The binder covers a surface made of several strands, with neighbouring helices and loops, on a putative PepSY-like beta-lactamase inhibitor from Leeuwenhoekiella.

Target sequence: MKTLTILMISIFLSTTVGAQDLPANQVPANIKTNFELDFKEATHASWEQAGSFYKVDFQSEDLNQSVWYAKDGCLIKQQTPIAYHELPQAVKETLTASYPNIKFNTLLHTKKYGNSTYSLILESDIAKKNQLVFNYKGDEITQ

Starting antibody Fv: VH: QVQLQESGPGLVKPSQTLSLTCSFSGFSLDTEDSLDGWIRQPSGKGLEWLAYIDYVGNENYNPSLKSRLTISKDTSKNQVSLKITSVTAADTAVYFCARTELPGFGYWGQGTLVTVSS VL: DIQMTQSTSSLSASVGDRVTITCRASQRIWFWLAWYQQKPGKAVKLLIYYAYHLLSGVPSRFSGSGSGTDYTLTISSLQQEDFATYFCQQDYYDPWTFGQGTKLEIK

Modelled complex:
């Protein structure tokens, strides 16, 4: 059996949450232009208004990503799947020490203005949490 | 108009602590989503990021230097400071303070040369 | 640490030339790349952020391109004031790292 359905699972998660879909013709032109320049090969773009920001979920290079634009067209936040070897060493050390048997589906890097967090999306909840979030120093961030 | 001005000792002896101050005019250190930091450039070489401090006071350090660096801010004086302990000749560089309010460092000081020599 | 490599340390060109300066990251940085201009005796100047976005007040002859690990700064018609050293920088992963620089000189 192939794991081709991973892409469909990500799309499914996007569609099961939103009553906030924003048709592309309601997205400001400057934001659409910047998105097309930033992610020229993006497909399956789905927009929503997230407070004062415009969020787009899309697929690029077989990765499901999310980015947030301010009204002026500045990209302020990006969330991207990453491989385990891309985690900061301090995060790997914390996982080994504090969560040696952890099982997770996805690793996400969330980038905002030079601030990074690293999330493990868990296979099964731990203490009613569905994810663990770390900074680059390996400190766990409580939600 | 935003201006950043570095101030430093010029000459520091090996094993001493290097202290640098950046004075800001035209912006508050508490501007939302701003980061203020330090970058250095040894003579004829590239730029090396050292540390930044965000608008609420969270500190971030280059891991290769982490044990020797301390960044701090004083909002009443509109200043950001950097200390580097146990300096060696490898710490001789021009030191810049810089500020980002969007991706990239949009504001830079003129730089201050610090020489580590006996 | 992510290494940023500018394979050309020095580049000679004439006024009016089209110039490209390249930068390669050791890992994917998802467009979190800035370009800076440095002239002797002057403050460092940000030209481009997020690989493509020209900072307000920077002349339109400057442009950025690239994806994945490979990024390029282009000057479409070189002017006298453009002779400087150009640095790339990634800010996707800590620590933020710079390329070694490409010095653009008059031929």
């Amino acid at each position: 059996m192939k794991t081709l359905t991973i892409l469909m699972i990500s799309i499914f998660l996007s569609t099961t949450v939103g009553a906030q879909d924003l048709p592309a013709n309601q997205v400001p032109a400057n934001i659409k232009t910047n998105f097309e320049l930033d992610f020229k090969e993006a497909t399956h773009a789905s927009w929503e208004q997230a407070g004062s920001f415009y969020k787009v979920d899309f697929q690029s290079e077989d990765l499901n990503q999310s980015v947030w634009y301010a009204k002026d067209g500045c990209l302020i936040k990006q969330q991207t799947p990453i491989a385990y070897h891309e985690l900061p060493q301090a995060v790997k050390e914390t996982l080994t020490a504090s969560y040696p048997n952890i099982k997770f589906n996805t690793l996400l890097h969330t980038k905002k203005y030079g601030n990074s967090t690293y999330s493990l999306i868990l296979e099964s909840d731990i203490a009613k949490k569905n994810q663990l979030v770390f900074n680059y120093k390996g400190d766990e961030i409580t939600q | 108009q935003v201006q950043l001005q570095e101030s430093g000792p010029g000459l520091v002896k090996p094993s001493q602590t290097l202290s640098l101050t950046c004075s800001f005019s035209g912006f508050s250190l508490d501007t939302e989503d701003s980061l203020d930091g330090w970058i250095r450039q040894p003579s004829g070489k590239g730029l090396e990021w050292l540390a930044y401090i965000d608008y609420v006071g969270n500190e971030n350090y280059n891991p290769s230097l982490k044990s020797r660096l301390t960044i701090s801010k004083d909002t009443s004086k509109n200043q950001v400071s950097l200390k580097i302990t146990s300096v060696t000749a490898a710490d001789t560089a021009v030191y810049f303070c810089a500020r980002t309010e969007l991706p990239g460092f949009g504001y830079w000081g003129q730089g201050t040369l610090v020489t580590v020599s006996s | 640490d992510i290494q940023m490599t500018q394979s050309t340390s020095s580049l000679s060109a004439s006024v009016g030339d089209r110039v490209t300066i390249t930068c390669r990251a050791s890992q994917r940085i998802w467009f979190w790349l800035a370009w800076y201009q440095q002239k002797p005796g002057k403050a460092v100047k940000l030209l481009i952020y997020y690989a493509y976005h020209l900072l307000s007040g920077v002349p339109s002859r400057f442009s950025g391109s690239g994806s994945g690990t490979d990024y390029t700064l282009t000057i479409s018609s070189l002017q006298q004031e453009d002779f400087a050293t150009y640095f790339c920088q990634q800010d996707y992963y800590d620590p933020w790292t710079f390329g070694q620089g490409t010095k653009l000189e008059i031929k």

All structures and binding effects here are computed, not measured. H: and L: mark the binder's heavy and light chains, and unprefixed residues belong to the target. Numbering runs sequentially along each chain, not by an antibody scheme.

## Mutant 1: L:F31N

The predicted interface for L:F31N, in CDR-L1, is better than that of the starting design. The start has no reliable placement on the target, whereas the mutant settles with L:Asn31 hydrogen-bonded to the backbone of Asp38. A phenyl ring cannot make that bond, which may explain the gain. The substitution is kept.

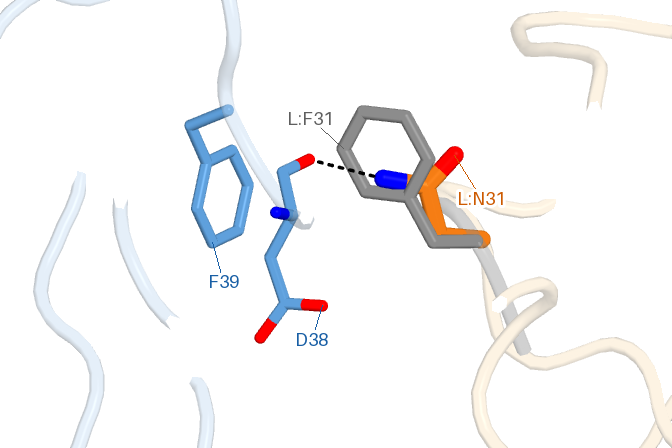
L:F31N beside Asp38 and Phe39, with the old side chain gray, the new one orange and target residues blue. Dashes in these pictures mark polar contacts in a single prediction; the text follows the consensus of the predictions, so the two can differ.

## Mutant 2: L:N31K

For L:N31K, computed binding is level with the best design so far. Lysine also bonds to the Asp38 backbone, suggesting that a donor matters more here than length or charge. Asparagine stays.

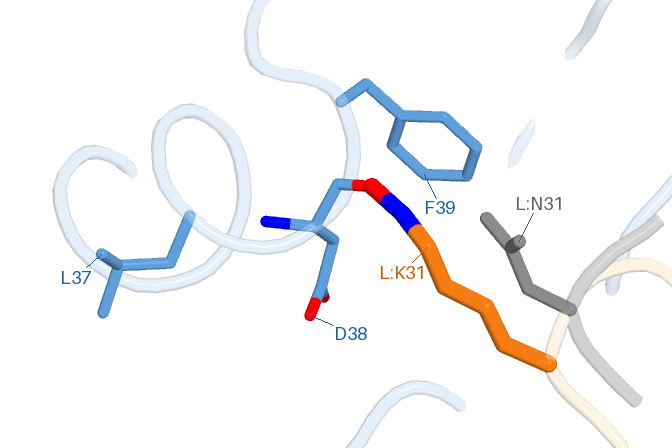
L:N31K with Leu37, Asp38 and Phe39.

## Mutant 3: L:R28H

The L:R28H form is predicted to perform far worse than the best design so far. L:Arg28, in CDR-L1, forms a salt bridge with Glu61. Histidine, shorter and mostly neutral, probably cannot replace it, and the binder's placement becomes uncertain. Arginine is retained.

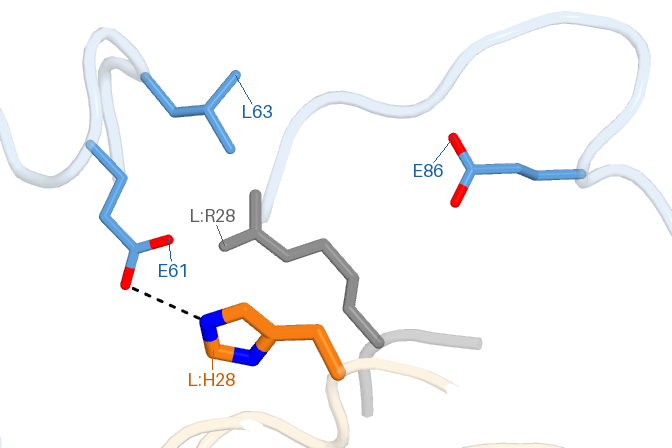
L:R28H with Glu61, Leu63 and Glu86.

## Mutant 4: L:W32F

With L:W32F, also in CDR-L1, the modelled interface is worse than that of the best design so far. Tryptophan lies against Leu75, Gln78 and Lys111 and hydrogen-bonds to Gln78. Phenylalanine offers less surface and no donor, either of which could explain why the mutant docks unconvincingly. Tryptophan stays.

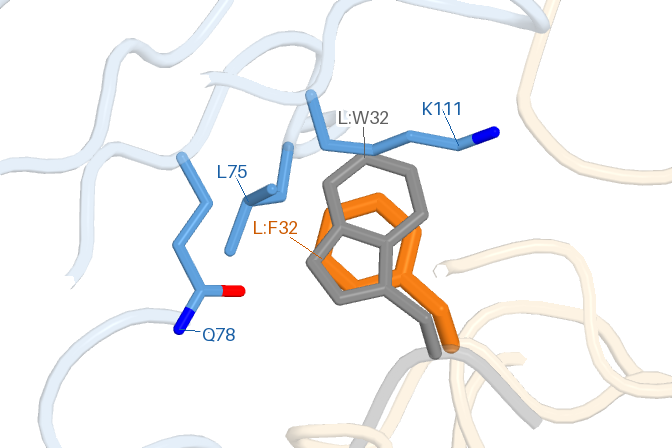
L:W32F among Leu75, Gln78 and Lys111.

## Mutant 5: H:L35Y

Predicted binding for H:L35Y, in CDR-H1, roughly matches the best design so far. Leucine touches Gly114 and Asn115; tyrosine touches Tyr113 and Gly114, and H:Tyr52 also reaches Gly114. The larger ring seems merely to redistribute contact along this target loop, so leucine remains.

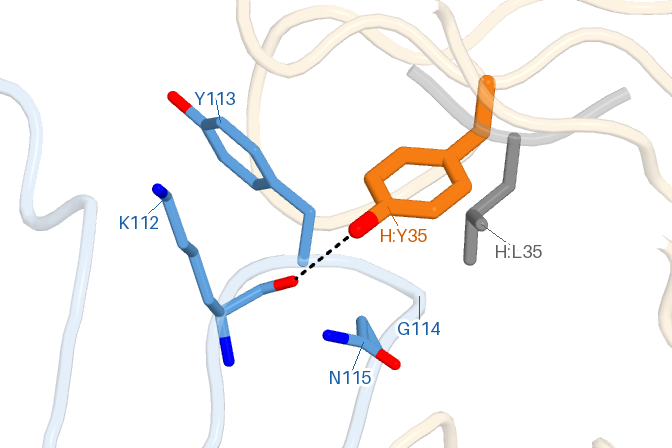
H:L35Y alongside Lys112, Tyr113, Gly114 and Asn115.

## Mutant 6: L:Y52D

The L:Y52D form is expected to fare far worse than the best design so far. This CDR-L2 tyrosine rests on Leu37 and Asp38 in a target helix; with aspartate, no dependable binding mode emerges. Removing the ring and bringing a negative charge near Asp38 may both hurt. Tyrosine is retained.

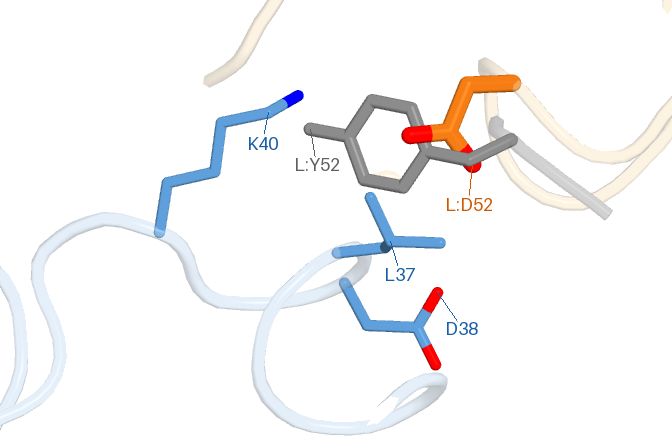
L:Y52D near Leu37, Asp38 and Lys40.

## Mutant 7: L:R28T

The computed interface for L:R28T is worse than that of the best design so far. Short, neutral threonine cannot reproduce the Glu61 salt bridge, and the binder again lacks a well-defined position. Arginine stays.

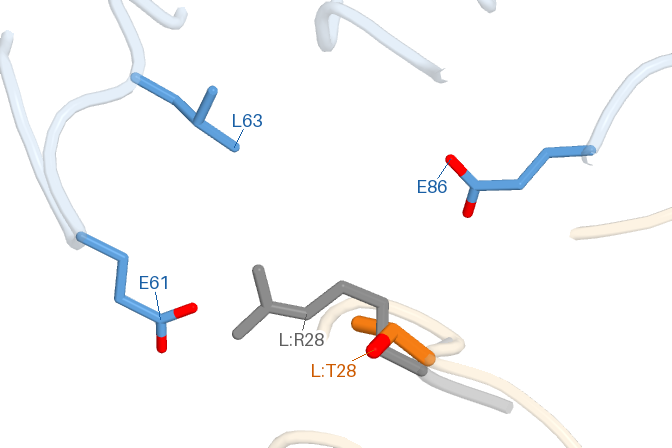
L:R28T with Glu61, Leu63 and Glu86.

## Mutant 8: L:W30F

For L:W30F, in CDR-L1, the result is a large predicted gain over the best design so far. Phenylalanine preserves tryptophan's contacts with Leu63, Gln65 and Thr80 and adds Glu61. L:Arg28 gains a hydrogen bond to the Glu61 backbone, L:Tyr92 gains one to Thr80, and L:Tyr93 meets Tyr118.

In exchange, L:His53 leaves Asn34, and L:Tyr92 loses its Lys111 contact and its backbone bond to Ser116. The smaller ring plausibly lets the light chain seat better on the strands. It is carried forward.

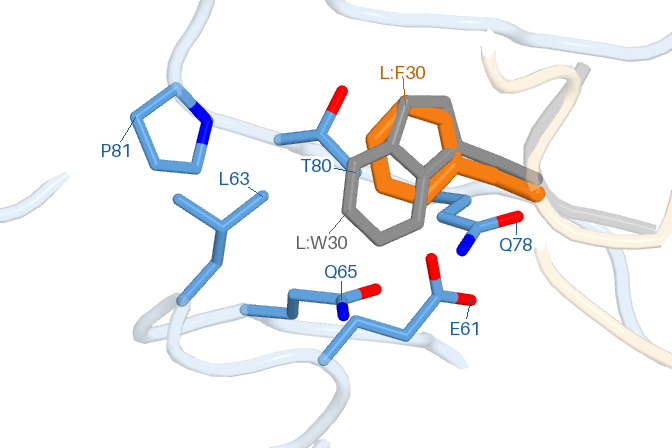
L:W30F with Glu61, Leu63, Gln65 and Thr80.

## Mutant 9: L:R28N

The L:R28N form is modelled to perform far worse than the best design so far. Arginine holds Glu61 through packing, a salt bridge and a bond to its backbone; asparagine makes no lasting contact. L:Phe30 also loses Glu61, Leu63 and Gln65, while L:Tyr49 picks up Cys74 and L:Tyr92 regains Lys111. Arginine appears to anchor this end of CDR-L1, and it stays.

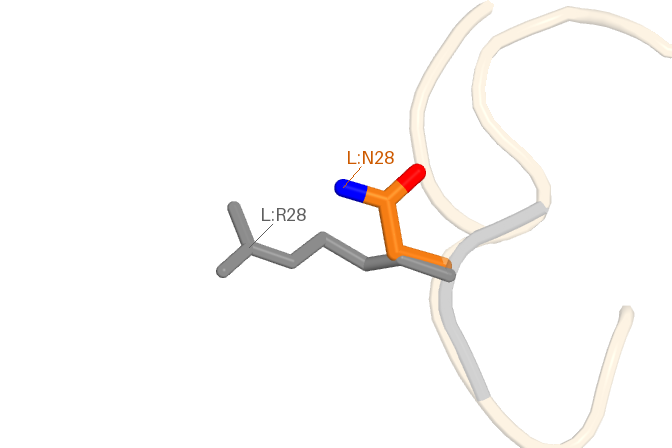
L:R28N, with the old binder laid onto the new pose and no target residue close enough to draw.

## Mutant 10: L:Y92F

The predicted interface for L:Y92F, in CDR-L3, is about equal to that of the best design so far. The ring still meets His109, but hydrogen bonds to Thr80 and His109 disappear, while its backbone bonds to Ser116. H:Pro103 loses Tyr113, and L:Phe30 loses Gln65. The hydroxyl looks dispensable, though tyrosine is kept.

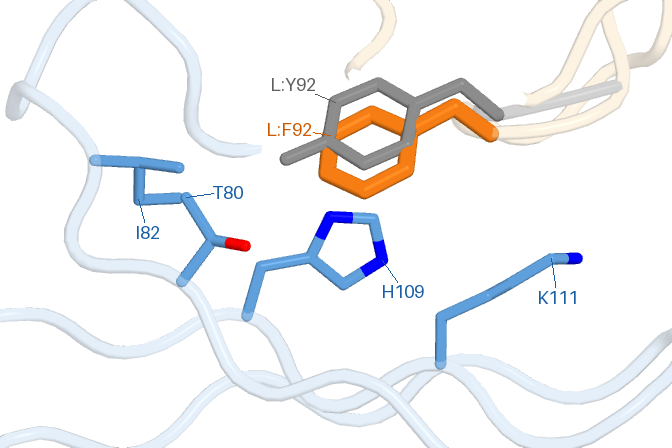
L:Y92F among Thr80, Ile82, His109 and Lys111.

## Mutant 11: H:N60D

Computed binding for H:N60D, in CDR-H2, improves on the best design so far. Aspartate keeps asparagine's contact with Tyr136 and adds a salt bridge to Lys137. H:Glu32 also pairs with Lys112, while H:Asp33 gains contact with Lys112 and a backbone-to-backbone bond with Gly114. Adding complementary charge without bulk seems to draw the heavy chain onto these loops. Aspartate is adopted.

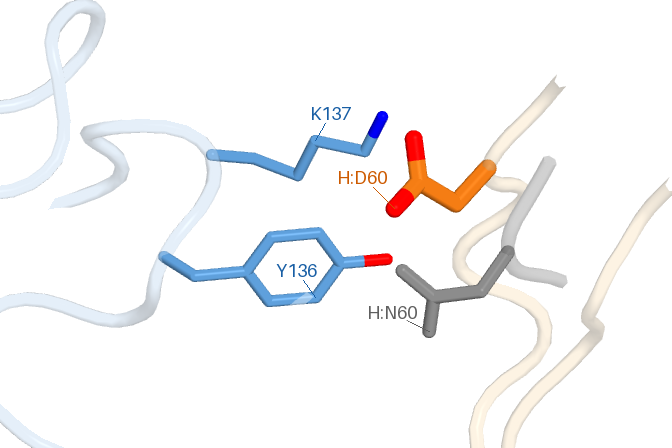
H:N60D beside Tyr136 and Lys137.

## Mutant 12: L:D94H

The L:D94H form, altered in CDR-L3, is predicted to outperform the best design so far. Both residues touch Tyr136, but histidine also bonds to the Gly114 backbone, probably as a donor, a role a carboxylate cannot fill. H:Asn58 gains contact with Lys137. Together these apparently outweigh losing the H:Glu32 bridge to Lys112 and the contacts of L:Phe30 with Glu61 and L:Tyr93 with Tyr118. Histidine goes forward.

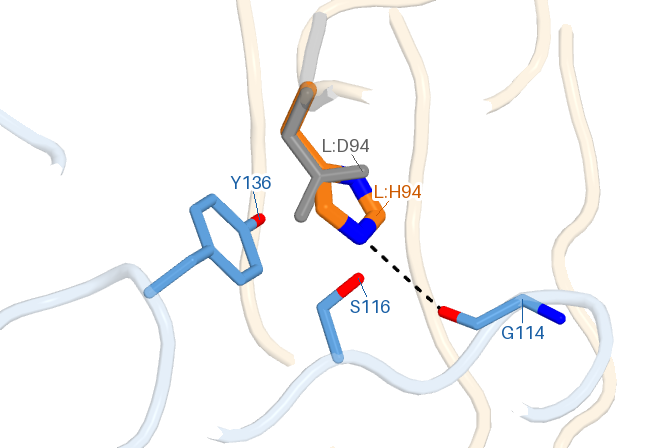
L:D94H with Gly114, Ser116 and Tyr136.

## Mutant 13: L:Y93S

With L:Y93S, the modelled interface is comparable to that of the best design so far. This CDR-L3 tyrosine lies against Glu86 and His109, whereas serine only grazes Tyr118. The H:Glu32 bridge to Lys112 and the L:Phe30 contact with Glu61 return, perhaps compensating. Tyrosine remains.

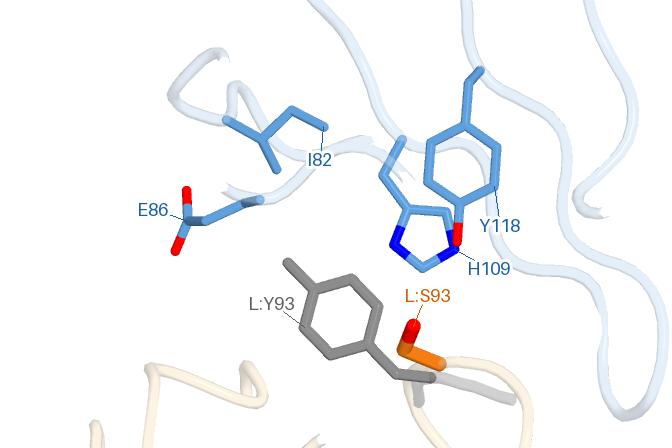
L:Y93S with Ile82, Glu86, His109 and Tyr118.

## Mutant 14: L:F30L

For L:F30L, expected binding is on a par with the best design so far. Leucine keeps Leu63 and Thr80 but not Gln65, and hydrogen bonds from H:Tyr55 to Asn115 and L:Tyr92 to Thr80 are lost. A hydrophobic side chain smaller than tryptophan seems sufficient, aromatic or not. Phenylalanine stays.

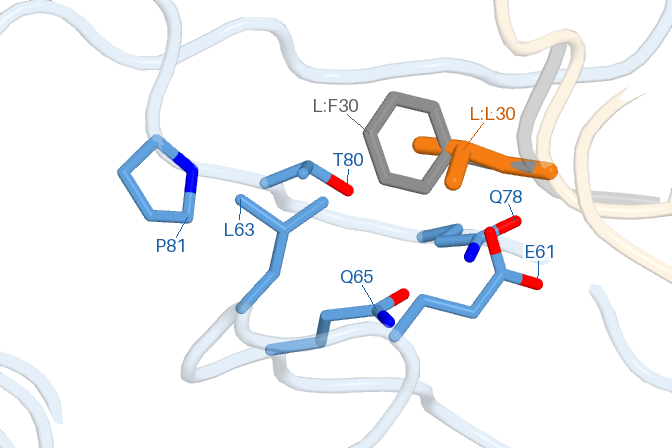
L:F30L near Leu63, Gln65 and Thr80.

## Mutant 15: H:D54E

The H:D54E form is predicted to do worse than the best design so far. This CDR-H2 aspartate only brushes Tyr136, and glutamate just skims Gly114 and Tyr136. However, H:Asp33 loses packing against Lys112 and Asn115, and H:Tyr55 loses its bond to Asn115, although L:Tyr93 regains Tyr118. The extra methylene may unsettle neighbouring residues, so aspartate is retained.

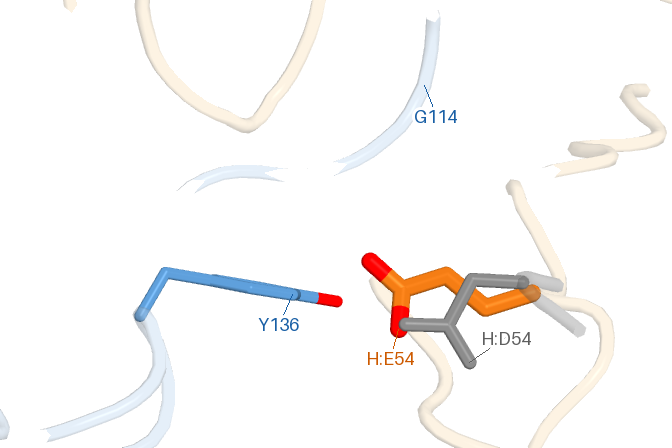
H:D54E near Gly114 and Tyr136.

## The resulting design

The best design overall combines L:W30F, L:F31N, L:D94H and H:N60D. It is predicted to bind far better than the start, with a confidently modelled interface.

Final sequence: VH: QVQLQESGPGLVKPSQTLSLTCSFSGFSLDTEDSLDGWIRQPSGKGLEWLAYIDYVGNEDYNPSLKSRLTISKDTSKNQVSLKITSVTAADTAVYFCARTELPGFGYWGQGTLVTVSS VL: DIQMTQSTSSLSASVGDRVTITCRASQRIFNWLAWYQQKPGKAVKLLIYYAYHLLSGVPSRFSGSGSGTDYTLTISSLQQEDFATYFCQQDYYHPWTFGQGTKLEIK

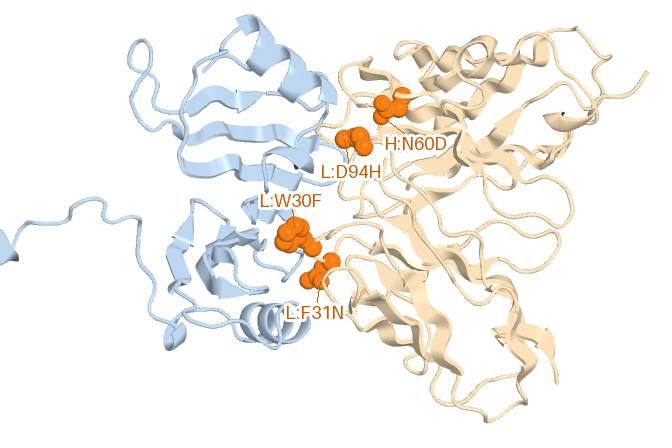
The final complex, with the target pale blue, the binder pale orange and side chains that differ from the start as orange spheres.

## What this target wants

On the strands, the predictions favor phenylalanine or leucine at L:30 against Leu63 and Thr80, and tryptophan at L:32 against Leu75, Gln78 and Lys111. Either tested ring at L:92 can cover His109. Around Asp38, they favor a hydrogen-bond donor at L:31 and tyrosine at L:52, supported by the untested L:Tyr50 and L:His53. Arginine is preferred at L:28, although its Glu61 bridge is not among the final model's contacts.

On the loops, they favor aspartate at H:60 opposite Lys137 and histidine at L:94 for the Gly114 backbone. H:Asp33 and H:Tyr55, never substituted, engage Asn115, with the aspartate also bridging to Lys112. H:35 tolerates tyrosine and L:93 tolerates serine, without gain.

The predictions argue against shorter, neutral residues at L:28, tryptophan at L:30, phenylalanine at L:31 or L:32, aspartate at L:52 or L:94, and a longer acid at H:54.